Design review of an antibody Fv against a DUF3861 family protein from Flavobacteriales

Target: MGKKSNKYKLSLELIELIRPDNSEYLPIVIEFDNHDNIFKIIERMKKRNRFKTEQQSVEFAIGLKLFSEVMLKNKDNPLFE

Starting Fv, numbered sequentially along each chain: VH: QVQLQQSGADLVRPGASVKLSCTASGFSIIIYYMHWVKQRPEQGLEWIGRILVGIEDAKYAPKFQDKATLTADTSSNTAYLQLSSLTSEDTAVYYCGRGIGSLSWGQGTTLTVSS VL: DIVMTQSQKLMSTSVGDRVSITCKASQIVDKDVAWYQQKPGQSPKPLIYLAKKRHTGVPDRFTGSGSGTDFTLTINNVQSDDLADYFCLQLYTDPFTFGAGTKLELK

Structure prediction before any mutation:
Amino acid sequence: MGKKSNKYKLSLELIELIRPDNSEYLPIVIEFDNHDNIFKIIERMKKRNRFKTEQQSVEFAIGLKLFSEVMLKNKDNPLFE
Amino acid sequence: QVQLQQSGADLVRPGASVKLSCTASGFSIIIYYMHWVKQRPEQGLEWIGRILVGIEDAKYAPKFQDKATLTADTSSNTAYLQLSSLTSEDTAVYYCGRGIGSLSWGQGTTLTVSS
Amino acid sequence: DIVMTQSQKLMSTSVGDRVSITCKASQIVDKDVAWYQQKPGQSPKPLIYLAKKRHTGVPDRFTGSGSGTDFTLTINNVQSDDLADYFCLQLYTDPFTFGAGTKLELK
């Protein structure tokens, strides 16, 4: 049976550098599983209105959710002491 | 030094609600899992739930789903356990804890529910 | 729910002995088991995490072993200060669950 998880995709694409360089940066796409409905978490964080913009609430929710999942999958890593 | 300081002993009547507190020092609770555990002599230790404080993501053991509410106040660095519709079965010592691979515990709060 | 069974509720021992306290999970929990020591009137103290790793400050006479379903806390050269209750906890899946505890007392 195992744990059931929602499936998500997240993409990061560079639009513009302040200081352009000769490097090309391909988009990063990650696919991950999470037990939570992250979109409901995002809506709750928007309603809390803790940040200057709604977008910052979205960024905070996604960021902390990804960070917490890495922590849980790497419990013995000294970084998380 | 990391420390969890819990609120003092409380005596309450059946049917009431109570809010127990757990204040952290030495770290910010925002990015950590905070847990709550109930201890009774004959029933032992029971995990109530955990909260990932910064996004208010709480998970509960099924038996506490309708009894407990986990919240936090990041400005005071404090986690809370609210218990509703109190009965004598809620008489226990309650611990808060921080962790993912084990728990670092507060000192406990004794709750007594007496008619 | 995963049941964590500590089959011995009470173990009598003597100073200097070697004691093994067991904990059996009703399902596989990999290595996600912690051990705690608790004395009367005190909060639990962490001893072992991830089945085998000692928490900071825990004497090396405390060792943890096992993986999967069968776990053991071994206390070598028991001291009078080791007389306490010992609990296992699985942190593999929700709800997290504790063993009922094993009390270690002096003969």

Nothing here was tested in the lab; all structures and effects on binding are model predictions.

The first step changes VH Ile55 to Asp and VH Glu56 to Gln in CDR-H2. Ile55 packs against target Ile41, Phe60, Ala61, Leu64 and Lys65, while Glu56 forms salt bridges with Arg48 and Arg50. Given these mutations, the model expects weaker binding, and the starting design remains the current lead. No reliable pose emerges. Burying a charge in a hydrophobic pocket and removing the arginines' partner could each be responsible.

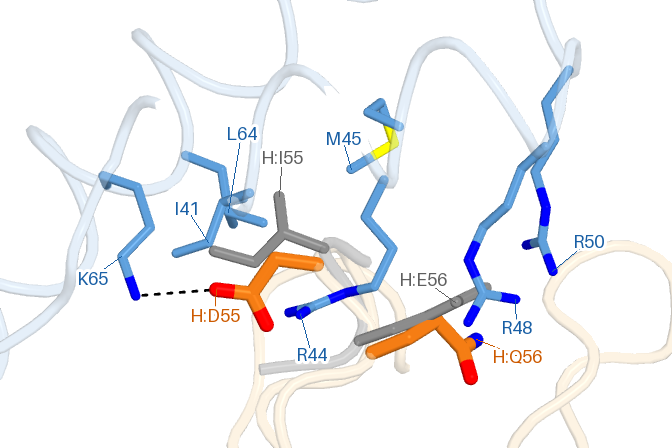
VH Ile55 to Asp and Glu56 to Gln near target Ile41, Arg48, Arg50 and Leu64, with old side chains gray, new ones orange and target residues blue. Dashes in these pictures mark polar contacts in a single prediction; the discussion ignores those that don't recur across predictions.

The next step changes VH Lys59, which pairs with target Asp36, to Tyr. Predicted affinity is about flat, and the mutation is not kept. Tyr makes no lasting contact, suggesting that the salt bridge contributes little.

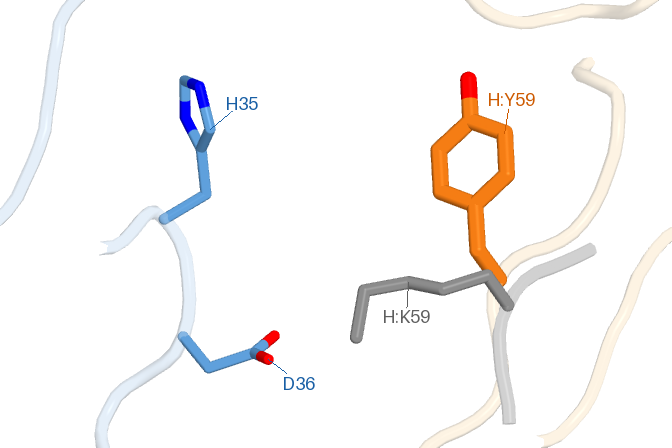
VH Lys59 to Tyr beside target His35 and Asp36.

VL Asp94 to Leu alters a CDR-L3 residue with no stable target contact. Predicted affinity rises above that of the current lead, and the variant takes its place. Leu94 makes no stable contact either. VH Ile55 now also reaches target Met45, but the contacts do not explain how this arises.

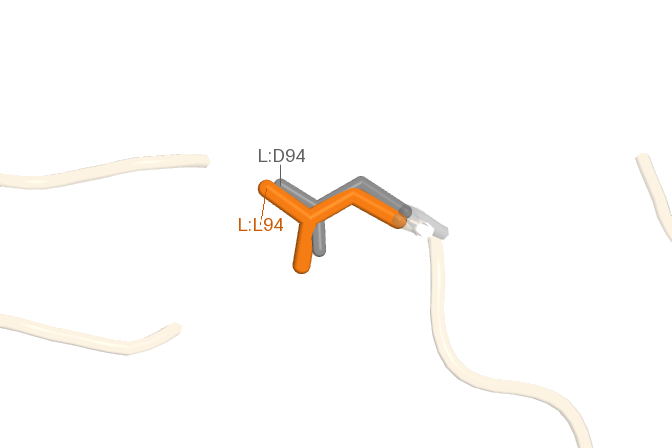
VL Asp94 to Leu, with no target residue close enough to show.

VH Asp57 to Tyr is paired with VH Ile100 to Tyr. Asp57 bridges to target Lys65 but lies near the like-charged Asp36; Ile100, in CDR-H3, packs against Met71, Leu72 and Lys75. Bearing both mutations, the Fv is predicted to bind less strongly, so neither is kept. Tyr57 hydrogen-bonds to Asp36, but Tyr100 trades Lys75 for Ser68, and VH residues 55 and 56 lose polar contacts with target Arg44. The bulky rings may shift the loops.

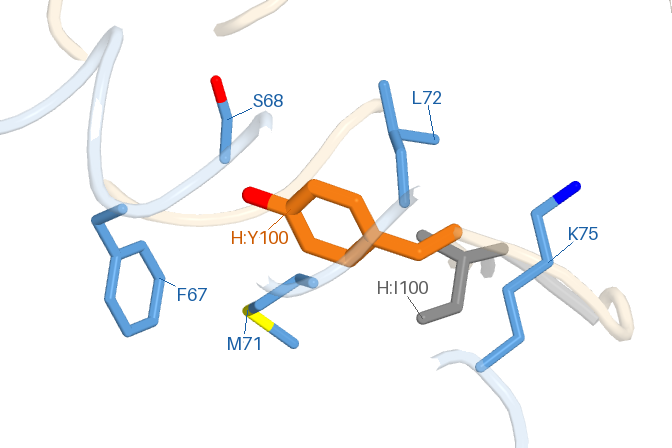
VH Ile100 to Tyr near target Ser68, Met71, Leu72 and Lys75.

Another step changes VH Ile55, in the hydrophobic pocket, to Arg, and VL Lys31, which pairs with target Asp76, to Arg. The model places this variant far below the current lead and finds no convincing pose. The VL mutation preserves charge, so the likelier culprit is a long cation forced into the pocket beside target Lys65.

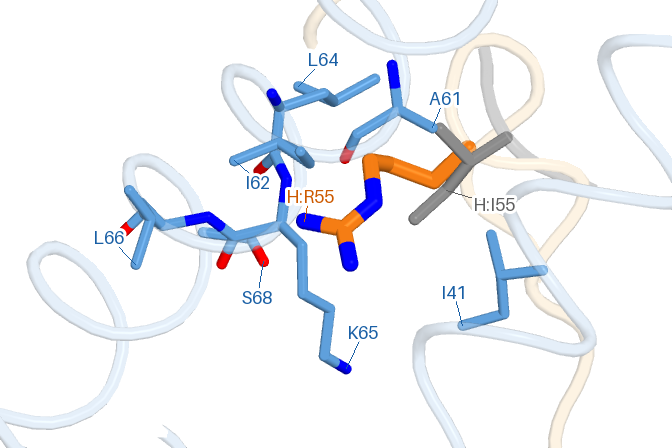
VH Ile55 to Arg, overlaid on the lead's pose near target Ile41, Ala61, Leu64 and Lys65.

VH Leu52 to Asn comes with VH Gly101 to Arg. Leu52 rests on target Leu64, and Gly101 just grazes Lys75. Edited this way, the Fv is expected to bind far less strongly, and both mutations are dropped. The pose is uncertain. Asn gives up hydrophobic surface and Arg may repel Lys75, but the effects cannot be separated.

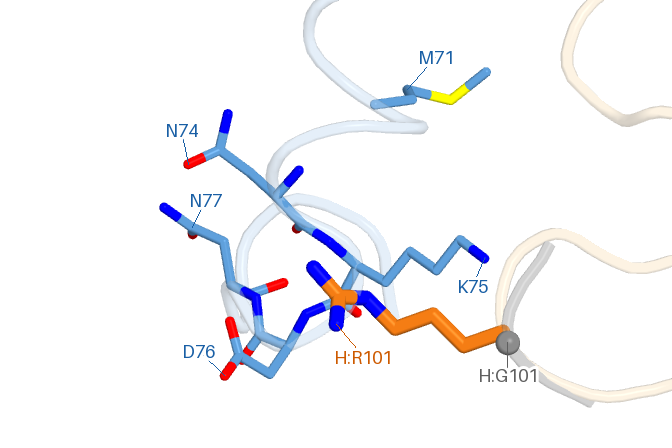
VH Gly101 to Arg, overlaid on the lead's pose near target Met71, Lys75 and Asp76.

The following step combines VH Ile55 to Leu, in the pocket, with VH Asp57 to Asn, between target Asp36 and Lys65. The model expects improved binding, and this becomes the current lead. Leu55 retains the pocket contacts and the backbone hydrogen bond to target Arg44. Asn57 gives up the Lys65 salt bridge but hydrogen-bonds to Asp36. Better pocket fit and relief of charge repulsion are both plausible reasons.

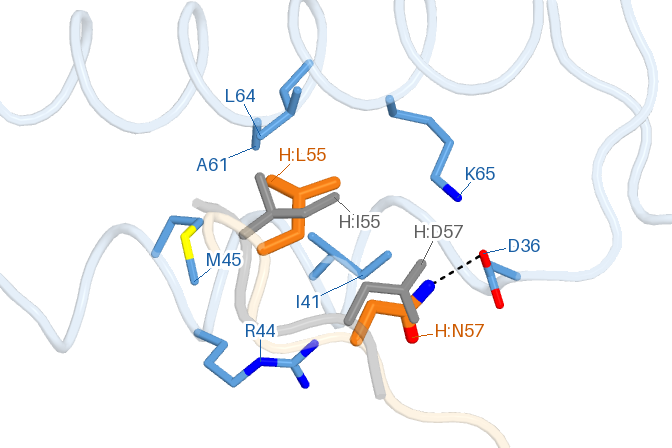
VH Ile55 to Leu and Asp57 to Asn near target Asp36, Ile41, Leu64 and Lys65.

VH Leu52, now resting on target Ser68, is changed to Ile. Predicted affinity goes down, so Leu stays. Ile still touches Ser68, but VH Leu55 loses target Met45 and Phe60. Branching nearer the backbone may nudge the loop out of position.

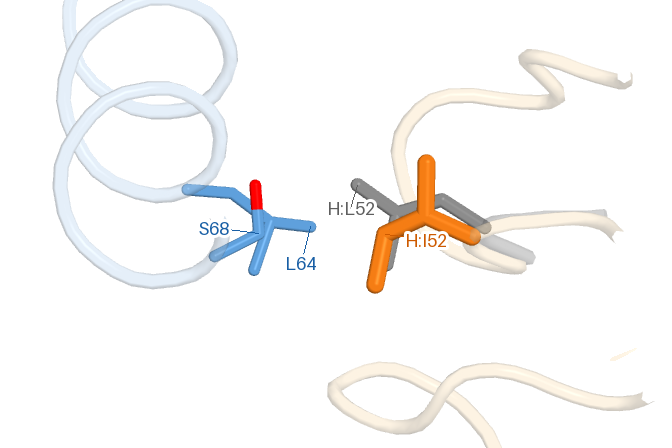
VH Leu52 to Ile beside target Leu64 and Ser68.

VH Glu56 to Pro is tried with VL Leu91 to Lys. Besides its salt bridges, Glu56 makes a backbone hydrogen bond to target Arg44, as Leu91 does to Lys75. Computed affinity stands far below that of the current lead, with no dependable pose. Pro removes the charge and constrains the backbone, while Lys adds a cation near Lys75; either could be costly.

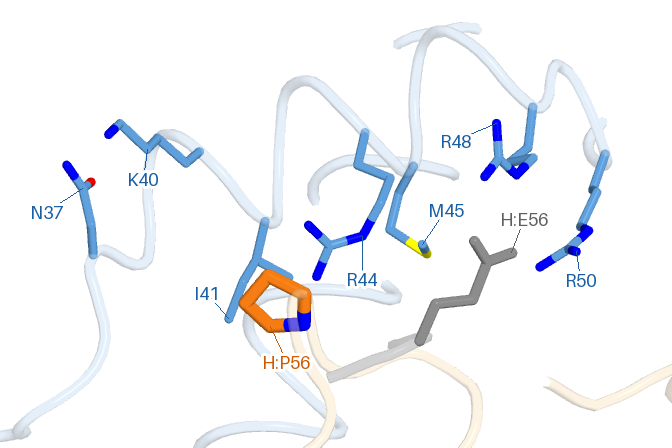
VH Glu56 to Pro, overlaid on the lead's pose near target Arg44, Arg48 and Arg50.

Next come VH Gly54 to Gln and VH Asn57 to Ile. Gly54 lightly touches target Met45, Arg50, Phe60 and Leu64, and Asn57 hydrogen-bonds to Asp36. With these mutations, the Fv is predicted to bind much more weakly, and the lead is unchanged. The model cannot place it confidently. Gln may crowd the loop, and Ile's side chain cannot hydrogen-bond.

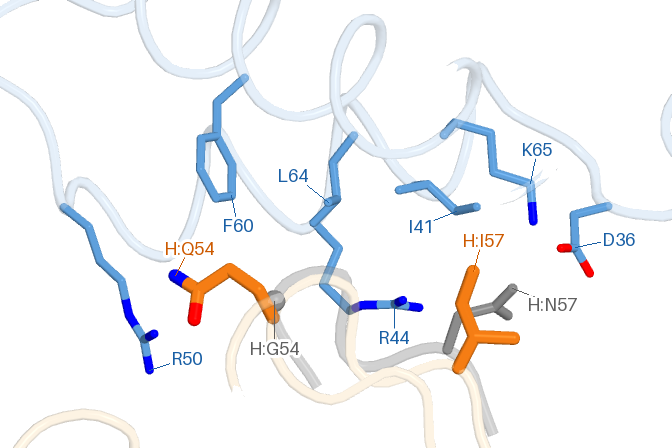
VH Gly54 to Gln and Asn57 to Ile near target Asp36, Arg50, Phe60 and Leu64.

VH Leu55 to Gln changes the pocket residue alone. The prediction puts it far below the current lead, again without a reliable pose. Gln is close to Leu in size, which points to polarity as the problem and fits the results for variants carrying Asp or Arg here.

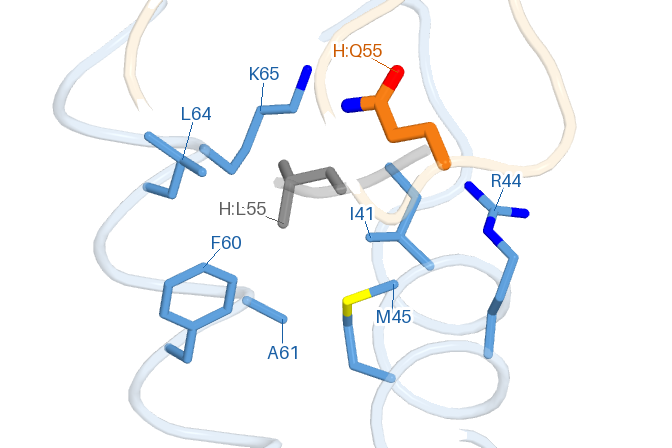
VH Leu55 to Gln, overlaid on the lead's pose near target Ile41, Met45, Phe60 and Leu64.

VH Gly54 to Leu is combined with VH Glu56 to Met, at the positions that skim target Phe60 and pair with Arg48 and Arg50, respectively. So edited, the Fv is expected to bind far less strongly, and neither mutation is kept. No settled pose appears. Crowding at 54 and lost charge pairing at 56 may both contribute.

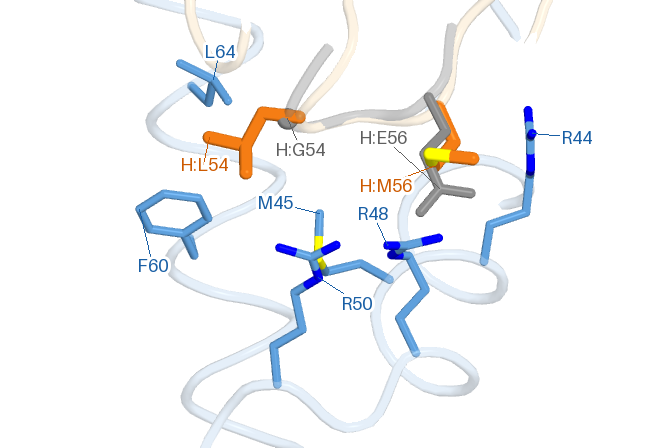
VH Gly54 to Leu and Glu56 to Met near target Met45, Arg48, Arg50 and Phe60.

A further step changes VH Tyr32, which has no stable target contact, to Asn, and VH Gly101, at the edge of target Lys75, to Ala. The model expects stronger binding, making this the current lead. Asn32 makes no stable contact, while Ala101 packs against Lys75. Its methyl group may fill a small gap, although neither mutation is tested alone.

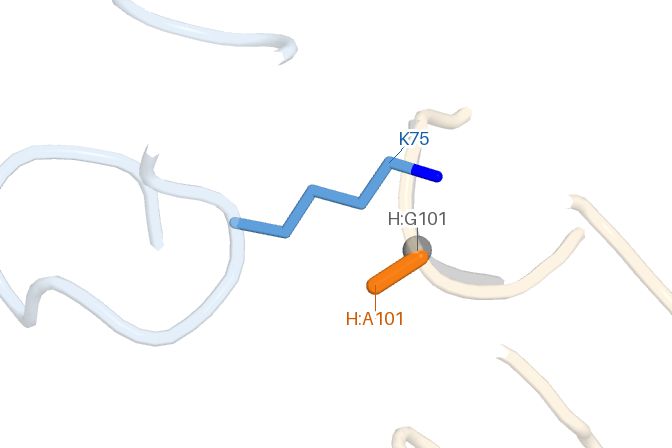
VH Gly101 to Ala beside target Lys75.

VH Leu103 to Phe alters a CDR-H3 residue with no persistent target contact. Predicted affinity is essentially flat, and Leu stays. Phe also stays clear of the target, and an added contact between VH Tyr33 and target Met71 brings no evident benefit.

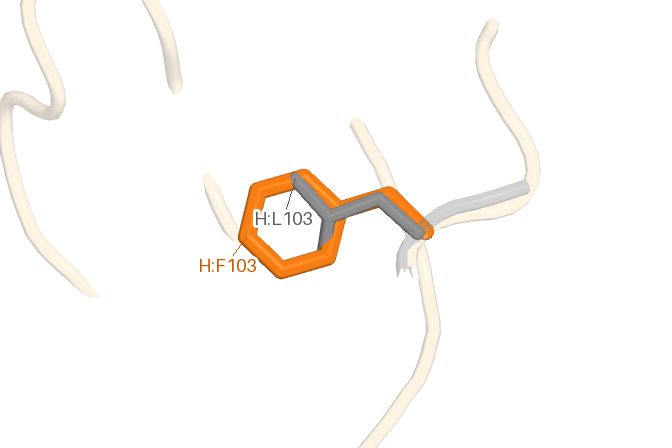
VH Leu103 to Phe, with no target residue close enough to show.

VH Tyr33, which packs against target Ser68 and Leu72, is changed to Phe. Computed affinity is about level with that of the current lead, which is retained. Phe keeps both contacts, so the hydroxyl appears dispensable.

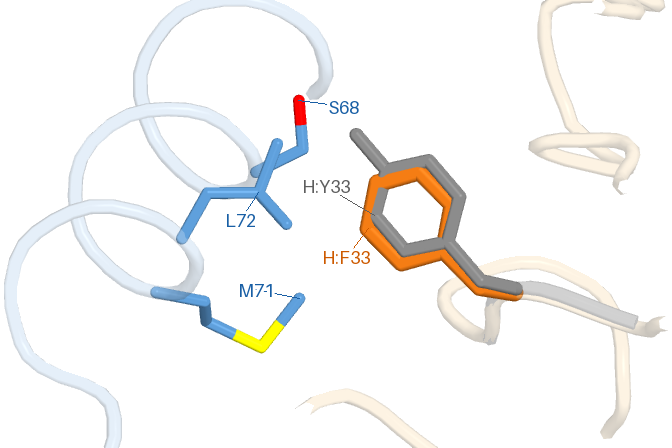
VH Tyr33 to Phe near target Ser68, Met71 and Leu72.

VH Ile31 to Thr replaces a CDR-H1 residue lying against target Leu64 and Phe67. Bearing Thr, the Fv is predicted to bind with similar strength, and Ile stays. Thr keeps Leu64 but loses Phe67, apparently a minor contact.

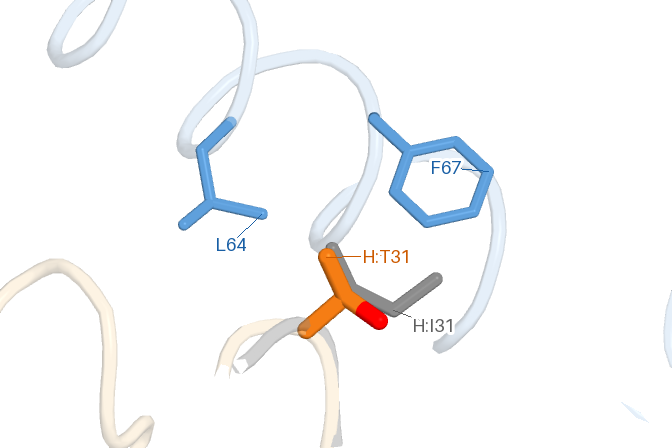
VH Ile31 to Thr beside target Leu64 and Phe67.

VH Gly54 to Tyr is paired with VL Leu91 to Gly. Gly54 skims the pocket, and Leu91 bonds to target Lys75 through its backbone. The model places this variant far below the current lead. Gly91 keeps that bond and Tyr54 packs against target Met45, Phe60 and Leu64, but VH Ile31, Leu52 and Leu55 each lose a contact. The ring may displace its neighbors, though removing the Leu91 side chain could also matter.

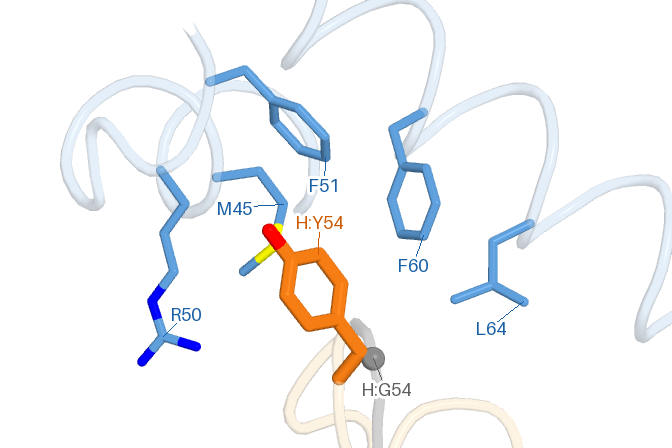
VH Gly54 to Tyr near target Met45, Phe60 and Leu64.

VH Tyr33 to Phe, over target Ser68 and Leu72, is tried with VL His55 to Asp, a position without stable target contact. With both mutations, the Fv is expected to bind about as strongly, and neither is kept. Phe33 holds its contacts, Asp55 adds none, and VH Ile31 loses target Phe67, again at little apparent cost.

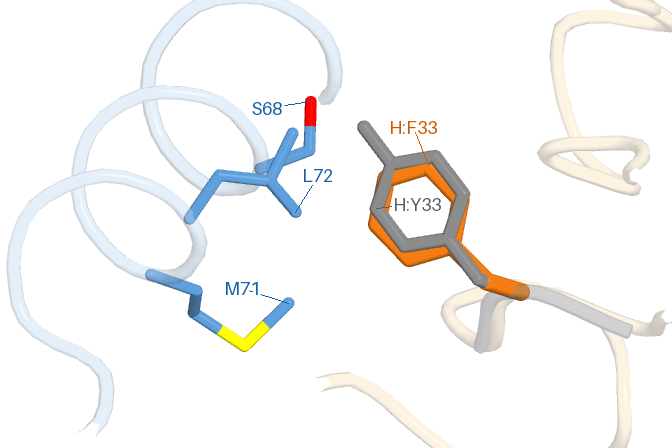
VH Tyr33 to Phe alongside target Ser68, Met71 and Leu72.

The best design carries VL Asp94 to Leu and VH Tyr32 to Asn, Ile55 to Leu, Asp57 to Asn and Gly101 to Ala. It is predicted to bind far better than the start, with moderate confidence in the modeled interface.

Final Fv: VH: QVQLQQSGADLVRPGASVKLSCTASGFSIIINYMHWVKQRPEQGLEWIGRILVGLENAKYAPKFQDKATLTADTSSNTAYLQLSSLTSEDTAVYYCGRGIASLSWGQGTTLTVSS VL: DIVMTQSQKLMSTSVGDRVSITCKASQIVDKDVAWYQQKPGQSPKPLIYLAKKRHTGVPDRFTGSGSGTDFTLTINNVQSDDLADYFCLQLYTLPFTFGAGTKLELK

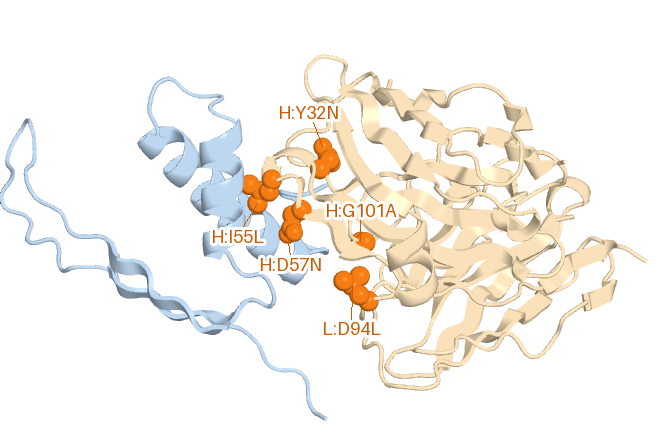
The final complex, with the target pale blue, the Fv pale orange and the mutated side chains as orange spheres.

The predictions favor an aliphatic anchor, here Leu, at VH 55 in the target pocket of Ile41, Met45, Phe60, Ala61, Leu64 and Lys65. Around it they favor Leu over Ile at VH 52 and, on evidence from paired mutations, Gly at 54, Glu at 56 facing target Arg48 and Arg50, and neutral Asn at 57 facing Asp36.

At the target's Met71, Leu72 and Lys75 patch, the favored design uses VH Ile100 and a small Ala101, with VL Asp32 and Lys31 complementing target Lys75 and Asp76. Leu is preferred to Asp at VL 94 for unclear reasons, while VH 31, 33, 59 and 103 tolerate the changes tried. The predictions argue most clearly against polar or charged residues at VH 55 and, more tentatively, against bulk at VH 54 and new positive charge near target Lys75.